Nanobody variants against the TY-Chap central domain-containing protein from Actinomadura

The binder covers an acidic loop, neighbouring strands that mix hydrophobic side chains with arginines, and the C-terminal end of the target, a TY-Chap central domain-containing protein from Actinomadura.

Target sequence: MSRETTVAYVEKILSSYLETDELVRDEEGDIPIRRGSALYYVRVGQREPYRVEVVSSVLSGVEESYELLRELNEINSGIYGIQAYHRKGRVIFSADMLAESLQAEELERACALISGCADKYDDELQAKFGGRKTFEDAE

Starting nanobody: EVQLVESGGGLVQPGRSLTLSCAASGSINIAYRMGWYRQAPGKQRELVAAILSDTTAYADSVKGRFTISRDNAKNSIYLQMNSLRPEDTALYYCARQSALKDDPIYWGQGTQVTVSS

The two are predicted to dock like this:
């Protein structure tokens, strides 16, 4: 399956899941999605084997610390199908799948899980570690 | 690289209204925080209003008088400024910042607003 065909398939799944014909790609070709208070994007990798990633930046402006990494490790050990990490001042939740034989339900579940986890942990992590949530004013 | 072009500034009397516009060459979709900032002579640049998706925020000094809006079809944001005061005199900048990715903040060149008798 070509990359172009993979992207079209992903967009078809997302359009059906979100009940919209109005998906847009950003400047990098990624698909930003808002579900309630959660904001995330879906990305198709550039090289074979193609991967589909669902990514949310839950907090920004957060410094790395031992306690943050321990908290993220606890999240990682308790929830299947996602990863939580800190990178360049951001706390990120992500899930990735191989595009080969990807079923619609797998991508839909990843989207629901990422948005649900972002909502569940964003206030808690912000209260402990500071930073800004996606919809707060820019600094 | 994104270009932001502000327009609509000018000289107005106190109590009057102006609408500022900012046309973007790049996306202003739901993943981008768009904002209006201003800088008066001798002061630091300050946030006036911001919009991310359909969520807005305003500086206390402009709440109830200014309204930020977005028009996706025109790839533009606007600032409706009502009940203008001499203290609103400043160079007004449009800005775009990604909410999701580690991109730089892009700034316009600014449009001057002068409120004076």
């Amino acid at each position: 399956m070509s990359r172009e065909t993979t992207v079209a398939y992903v967009e078809k799944i997302l359009s059906s899941y979100l009940e919209t014909d109005e998906l847009v790609r950003d400047e990098e070709g990624d698909i930003p999605i808002r579900r309630g208070s959660a904001l995330y994007y879906v990305r198709v990798g550039q090289r074979e084997p193609y991967r589909v990633e669902v990514v949310s930046s839950v907090l920004s402006g957060v410094e790395e610390s031992y306690e943050l990494l321990r908290e993220l490790n606890e999240i990682n050990s308790g929830i299947y199908g996602i990863q939580a990490y800190h990178r360049k001042g951001r706390v990120i939740f992500s899930a990735d799948m191989l595009a080969e034989s990807l079923q619609a339900e797998e991508l839909e579940r990843a989207c629901a899980l990422i948005s649900g986890c972002a909502d569940k942990y964003d206030d808690e992590l912000q209260a402990k570690f500071g930073g800004r949530k996606t919809f707060e004013d820019a600094e | 690289e994104v270009q932001l072009v502000e327009s609509g500034g000018g000289l107005v009397q106190p109590g009057r209204s102006l609408t500022l516009s900012c046309a973007a060459s790049g996306s202003i979709n739901i993943a981008y925080r768009m904002g209006w900032y201003r800088q008066a002579p001798g002061k630091q640049r300050e946030l006036v209003a911001a919009i991310l998706s359909d969520t807005t925020a305003y500086a206390d000094s402009v709440k109830g008088r200014f309204t930020i809006s977005r028009d996706n079809a025109k790839n533009s944001i606007y600032l409706q400024m009502n009940s203008l005061r001499p203290e609103d005199t400043a160079l007004y900048y449009c800005a775009r910042q990604s909410a999701l990715k580690d991109d730089p903040i892009y700034w316009g060149q600014g449009t001057q607003v002068t409120v004076s008798s």

All structures and outcomes here are computed rather than measured, so they may be mistaken. Numbering runs sequentially along each chain, without an antibody scheme. Each variant is built on the current lead, initially the starting nanobody. Residues belong to the binder unless marked as the target's.

Variant 1. Are S27→D, R33→F and S98→T expected to increase affinity? In CDR1, R33 hydrogen-bonds to the backbone of target T134 and E136. S27 and S98 only graze target E27 and R90, respectively.

Result: No; a decrease is expected, and no reliable pose emerges. Phenylalanine cannot supply arginine's hydrogen bonds, which may contribute.

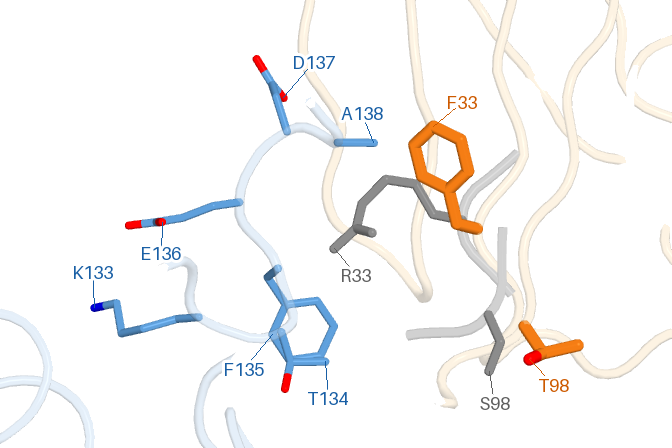
R33→F and S98→T overlaid on the earlier pose, with old side chains gray, new ones orange and target K133 to A138 blue. In every panel, a dashed line is a polar contact in that particular model; a bond that most other predictions lack is treated as absent in the text.

Variant 2. What happens to affinity with R33→L, L100→M and K101→Y? R33 holds the target's tail. In CDR3, L100 rests against target L39, Y40 and Y41, while K101 forms salt bridges with target D26, E28 and D30.

Result: Predicted affinity falls, and the binder's placement is uncertain. Removing two positive charges that face acidic regions is a plausible cause.

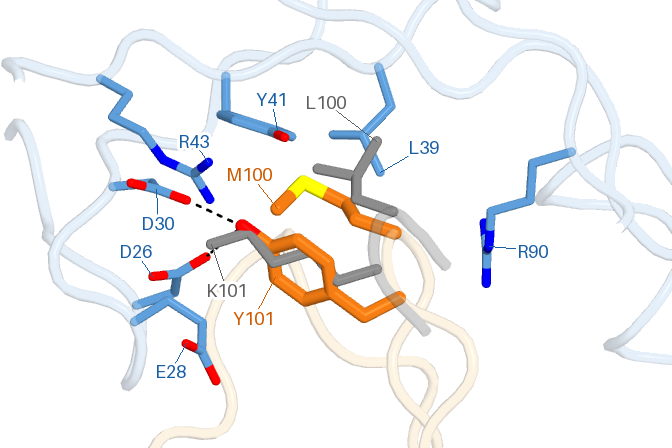
K101→Y and L100→M with target D26, E28, D30, L39 and Y41.

Variant 3. How does binding shift, if at all, with L52→F and L100→E? In CDR2, L52 lies against target T134 and F135; L100 covers the patch around target Y40.

Result: Modelled binding shifts downward, with no dependable structure. Burying glutamate's charge on a hydrophobic patch is probably costly, though L52→F may also matter.

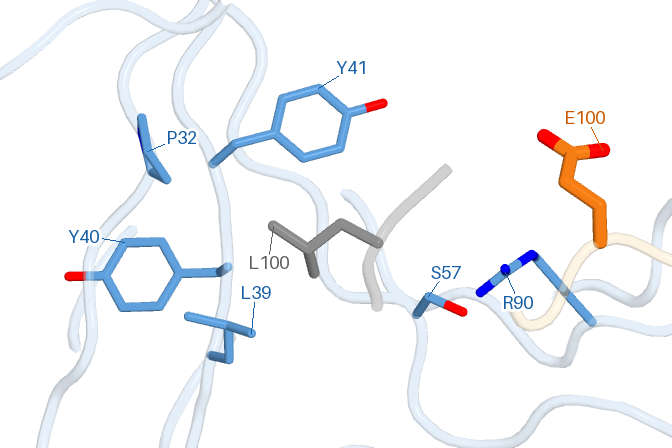
L100→E overlaid on the earlier pose, with target L39, Y40 and Y41.

Variant 4. Do N29→I, L52→M and S53→W compromise binding relative to the current lead? N29 touches target V24, L52 meets target T134 and F135, and S53 hydrogen-bonds to target R34.

Result: Yes, predicted binding suffers. The pose is too uncertain to show why, although tryptophan may fit poorly in place of a small polar residue.

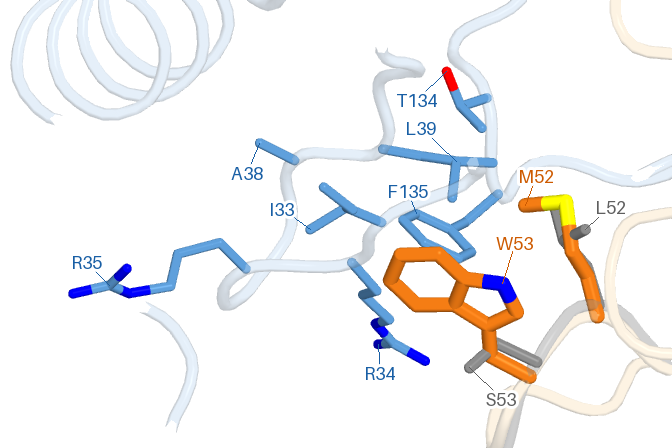
S53→W and L52→M overlaid on the earlier pose, with target R34, T134 and F135.

Variant 5. Is the combination Y32→E, S53→G and A99→L affinity-enhancing, affinity-reducing or neutral? Y32 brushes target D26 and E27, S53 hydrogen-bonds to target R34, and A99 makes a backbone hydrogen bond with target R90.

Result: Affinity-reducing, by prediction, so the starting nanobody remains the current lead. No trustworthy pose emerges, but E32 could repel the acidic loop, and glycine lacks serine's hydroxyl.

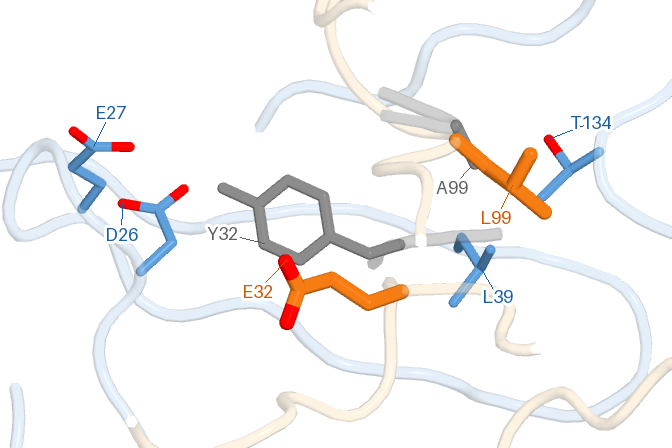
A99→L and Y32→E with target D26, E27, L39 and T134.

Variant 6. If we introduce T55→E and A57→N, should we expect the binder to improve? Both lie in CDR2, where T55 leans on target F135 and A57 just reaches target D137.

Result: Yes, a large improvement is expected, and this becomes the current lead. E55 stays against target F135 and adds a salt bridge to target R34, while N57 hydrogen-bonds to the backbone of target F135. CDR1 also gains hydrogen bonds to the acidic loop. The added polar pairing probably helps, but neither substitution is tested alone.

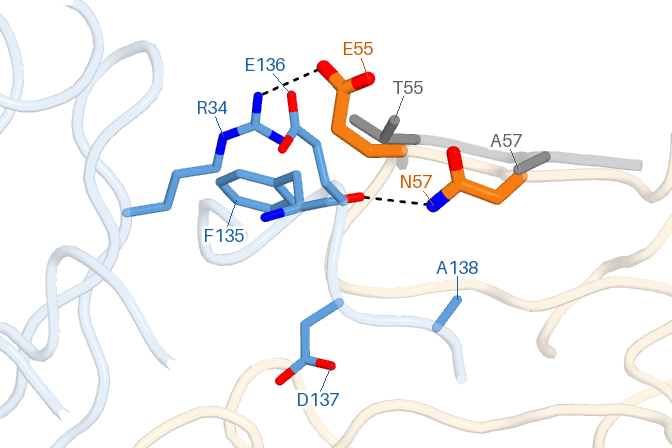
T55→E and A57→N with target R34 and F135 to A138.

Variant 7. Are S53→D, T56→P and P104→Y expected to increase affinity? S53 hydrogen-bonds to target R34; T56 in CDR2 and P104 in CDR3 make no lasting contact.

Result: Yes, an increase is expected, and all three join the current lead. D53 forms a salt bridge with target R34 and touches target F135, suggesting that an acid suits this spot. Nearby in CDR3, the salt bridge to target R90 passes from D102 to D103. P56 and Y104 stay off the target, so any effect of theirs is presumably indirect.

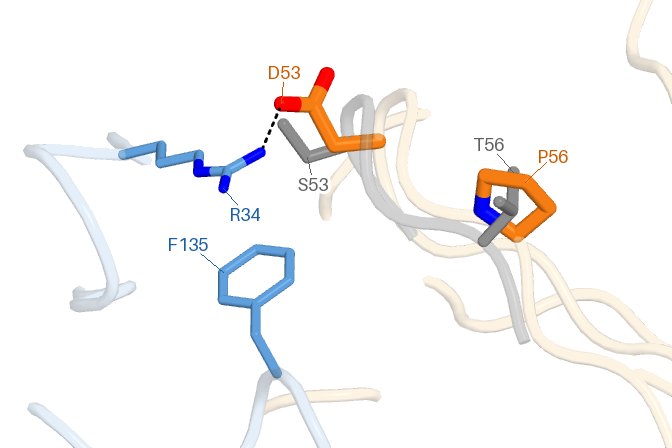
S53→D and T56→P with target R34 and F135.

Variant 8. What happens to affinity with A31→V, D53→W and A59→K? A31 sits against target P32, D53 pairs with target R34, and A59 skims target E139.

Result: Predicted affinity falls sharply. V31 adds contact with target D26, K59 holds nothing steadily, and W53 spreads over target P32, I33, R34, L39 and F135. That wider coverage apparently fails to make up for the lost salt bridge, though all three substitutions could contribute.

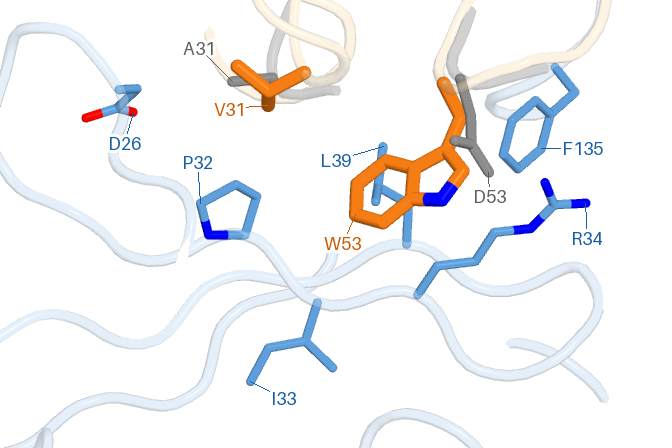
D53→W and A31→V with target D26, P32, R34, L39 and F135.

Variant 9. How does binding shift, if at all, with E55→T, Y104→P and I105→T? E55 pairs with target R34 and touches target F135; the two CDR3 residues have no stable target partner.

Result: Computed binding shifts steeply downward. T55 still touches target F135 and trades the salt bridge for a hydrogen bond, while P104 and T105 remain out of contact. Elsewhere, S27 lets go of target E27, and L100 of target L39. These contacts do not settle which substitution causes the drop.

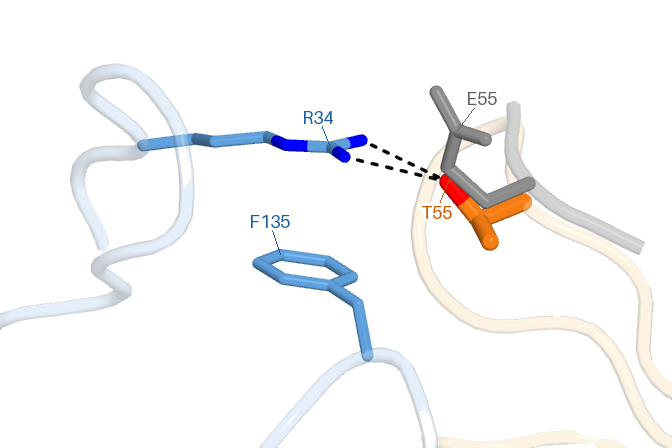
E55→T with target R34 and F135.

Variant 10. Do D53→S, E55→V and D102→P compromise binding? D53 and E55 both form salt bridges with target R34, and D102 has a backbone hydrogen bond with target R90.

Result: Yes, binding is predicted to weaken. S53 hydrogen-bonds to target R34, V55 keeps only target F135, and P102 hardly reaches target R90, which also loses its salt bridge to D103. Poorer charge pairing with both arginines is a likely reason.

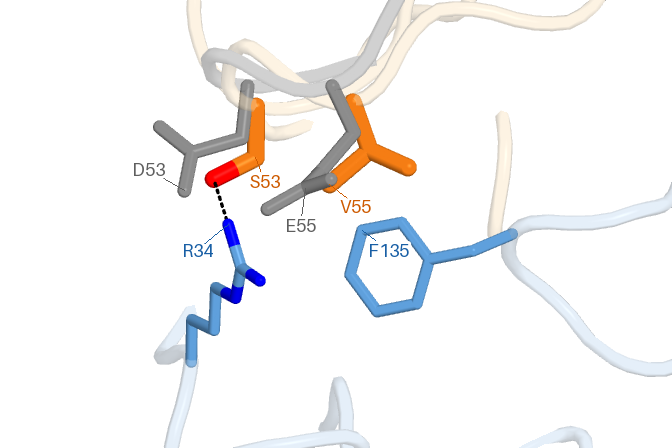
D53→S and E55→V with target R34 and F135.

Variant 11. Is the combination A31→W, A99→E and L100→W affinity-enhancing, affinity-reducing or neutral? A31 meets target P32, A99 grazes target L39, S57 and R90, and L100 covers target L39 to Y41.

Result: Strongly affinity-reducing in the prediction, with no reliable pose. Two tryptophans may be too bulky to sit against these strands.

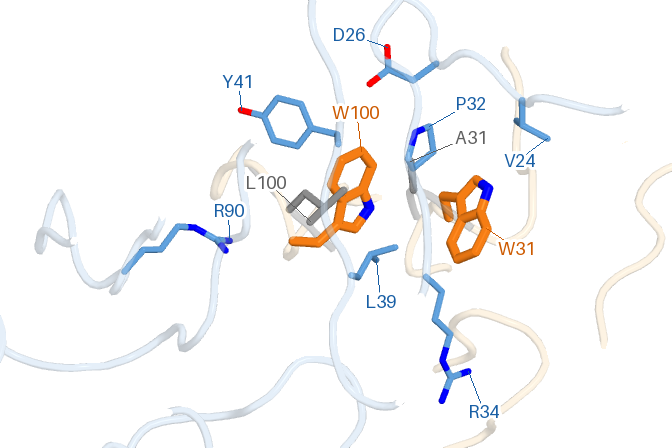
L100→W and A31→W with target P32, L39 and Y41.

Variant 12. If we introduce G26→H and K101→W, should we expect improvement? G26 in CDR1 brushes target E27, while K101 pairs with target D26, E28 and D30.

Result: No, expect a large decline. The binder cannot be placed with confidence. As in variant 2, an aromatic ring replaces lysine, probably leaving the acidic cluster without a countercharge.

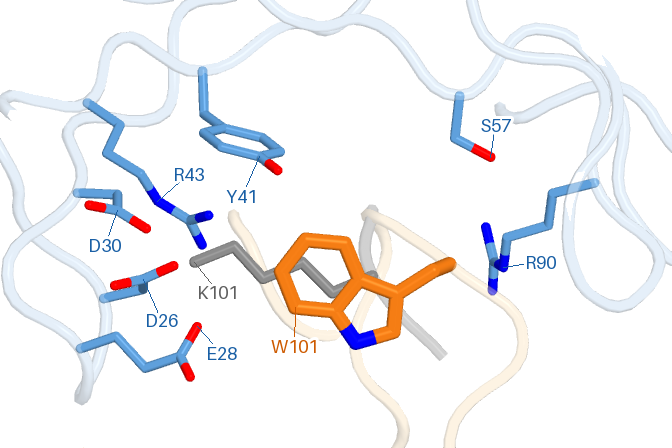
K101→W overlaid on the earlier pose, with target D26, E28, D30 and Y41.

Variant 13. Are E55→T, Q97→I and S98→H expected to increase affinity? E55 pairs with target R34. In CDR3, Q97 has no lasting contact and S98 skims target R90.

Result: Yes, an increase is expected, and this becomes the current lead. H98 rests on target D26 and hydrogen-bonds to it, I97 grazes target E139, and T55 hydrogen-bonds to target R34. R33 also gains contacts with target D137 and A138. These additions may explain the gain. E55→T also appears in variant 9, so its company evidently matters, and an acid at 55 is not essential.

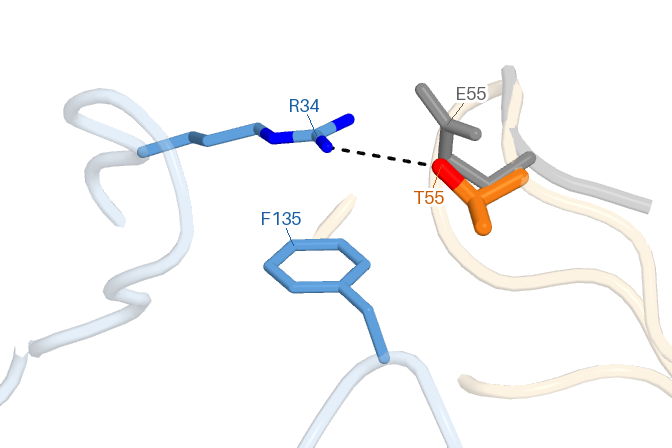
E55→T with target R34 and F135.

Variant 14. What happens to affinity with R33→L, L52→Q and I97→T? R33 now hydrogen-bonds to the backbone of target T134 and D137 and forms a salt bridge with the latter. L52 contacts target L39, T134 and F135; I97 grazes target E139.

Result: Modelled affinity falls a long way. L33 and T97 have no steady contact, Q52 misses target L39, and Y37 and A50 release target A138. A looser grip on the tail is the likely cause.

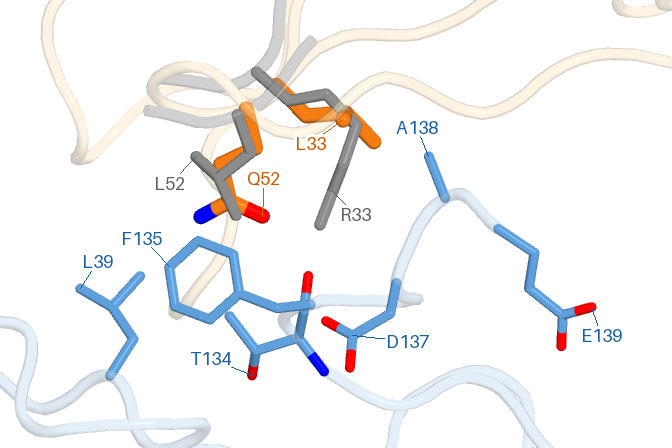
L52→Q and R33→L with target L39, T134, F135 and D137 to E139.

Variant 15. How does binding shift, if at all, with I30→A, R96→N and D102→E? I30 in CDR1 lies on target P32 and L39. In CDR3, R96 and D102 form salt bridges with target E27 and R90, respectively.

Result: Predicted binding shifts far downward, leaving no dependable pose. Alanine offers less hydrophobic surface and asparagine lacks arginine's charge; either could matter, as could the longer acid at 102.

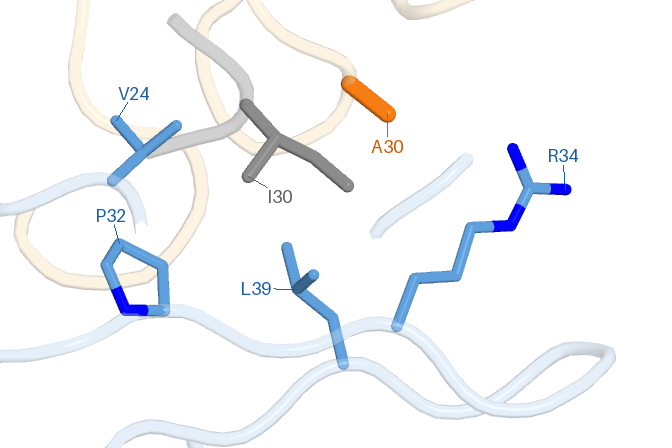
I30→A with target V24, P32, R34 and L39.

The best design overall is variant 13, which carries S53→D, T56→P, A57→N, Q97→I, S98→H and P104→Y, with position 55 back at threonine. It is predicted to bind far better than the start, through a confidently modelled interface.

Final sequence: EVQLVESGGGLVQPGRSLTLSCAASGSINIAYRMGWYRQAPGKQRELVAAILDDTPNYADSVKGRFTISRDNAKNSIYLQMNSLRPEDTALYYCARIHALKDDYIYWGQGTQVTVSS

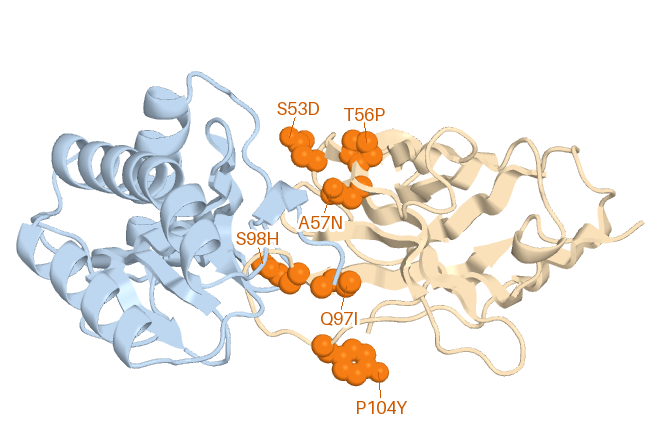
The final complex, with the target pale blue, the binder pale orange and side chains that differ from the start as orange spheres.

The predictions favor a binder that matches this target's charges patch by patch, though grouped substitutions leave each position's role an inference. The acidic loop takes positive R96 and K101 and hydrogen bonds from N29, Y32 and H98. Target R34 takes acidic D53 and D54 with a polar residue at 55, and target R90 takes D102. The tail is held by hydrogen-bond donors R33, Y37 and N57, while small to medium hydrophobic I30, A31, L52 and L100 cover target P32, L39 to Y41 and F135. The predictions argue against removing the positive charge at 33, 96 or 101, placing tryptophan at 31, 53 or 100, and putting polar or charged side chains at 52 or 100.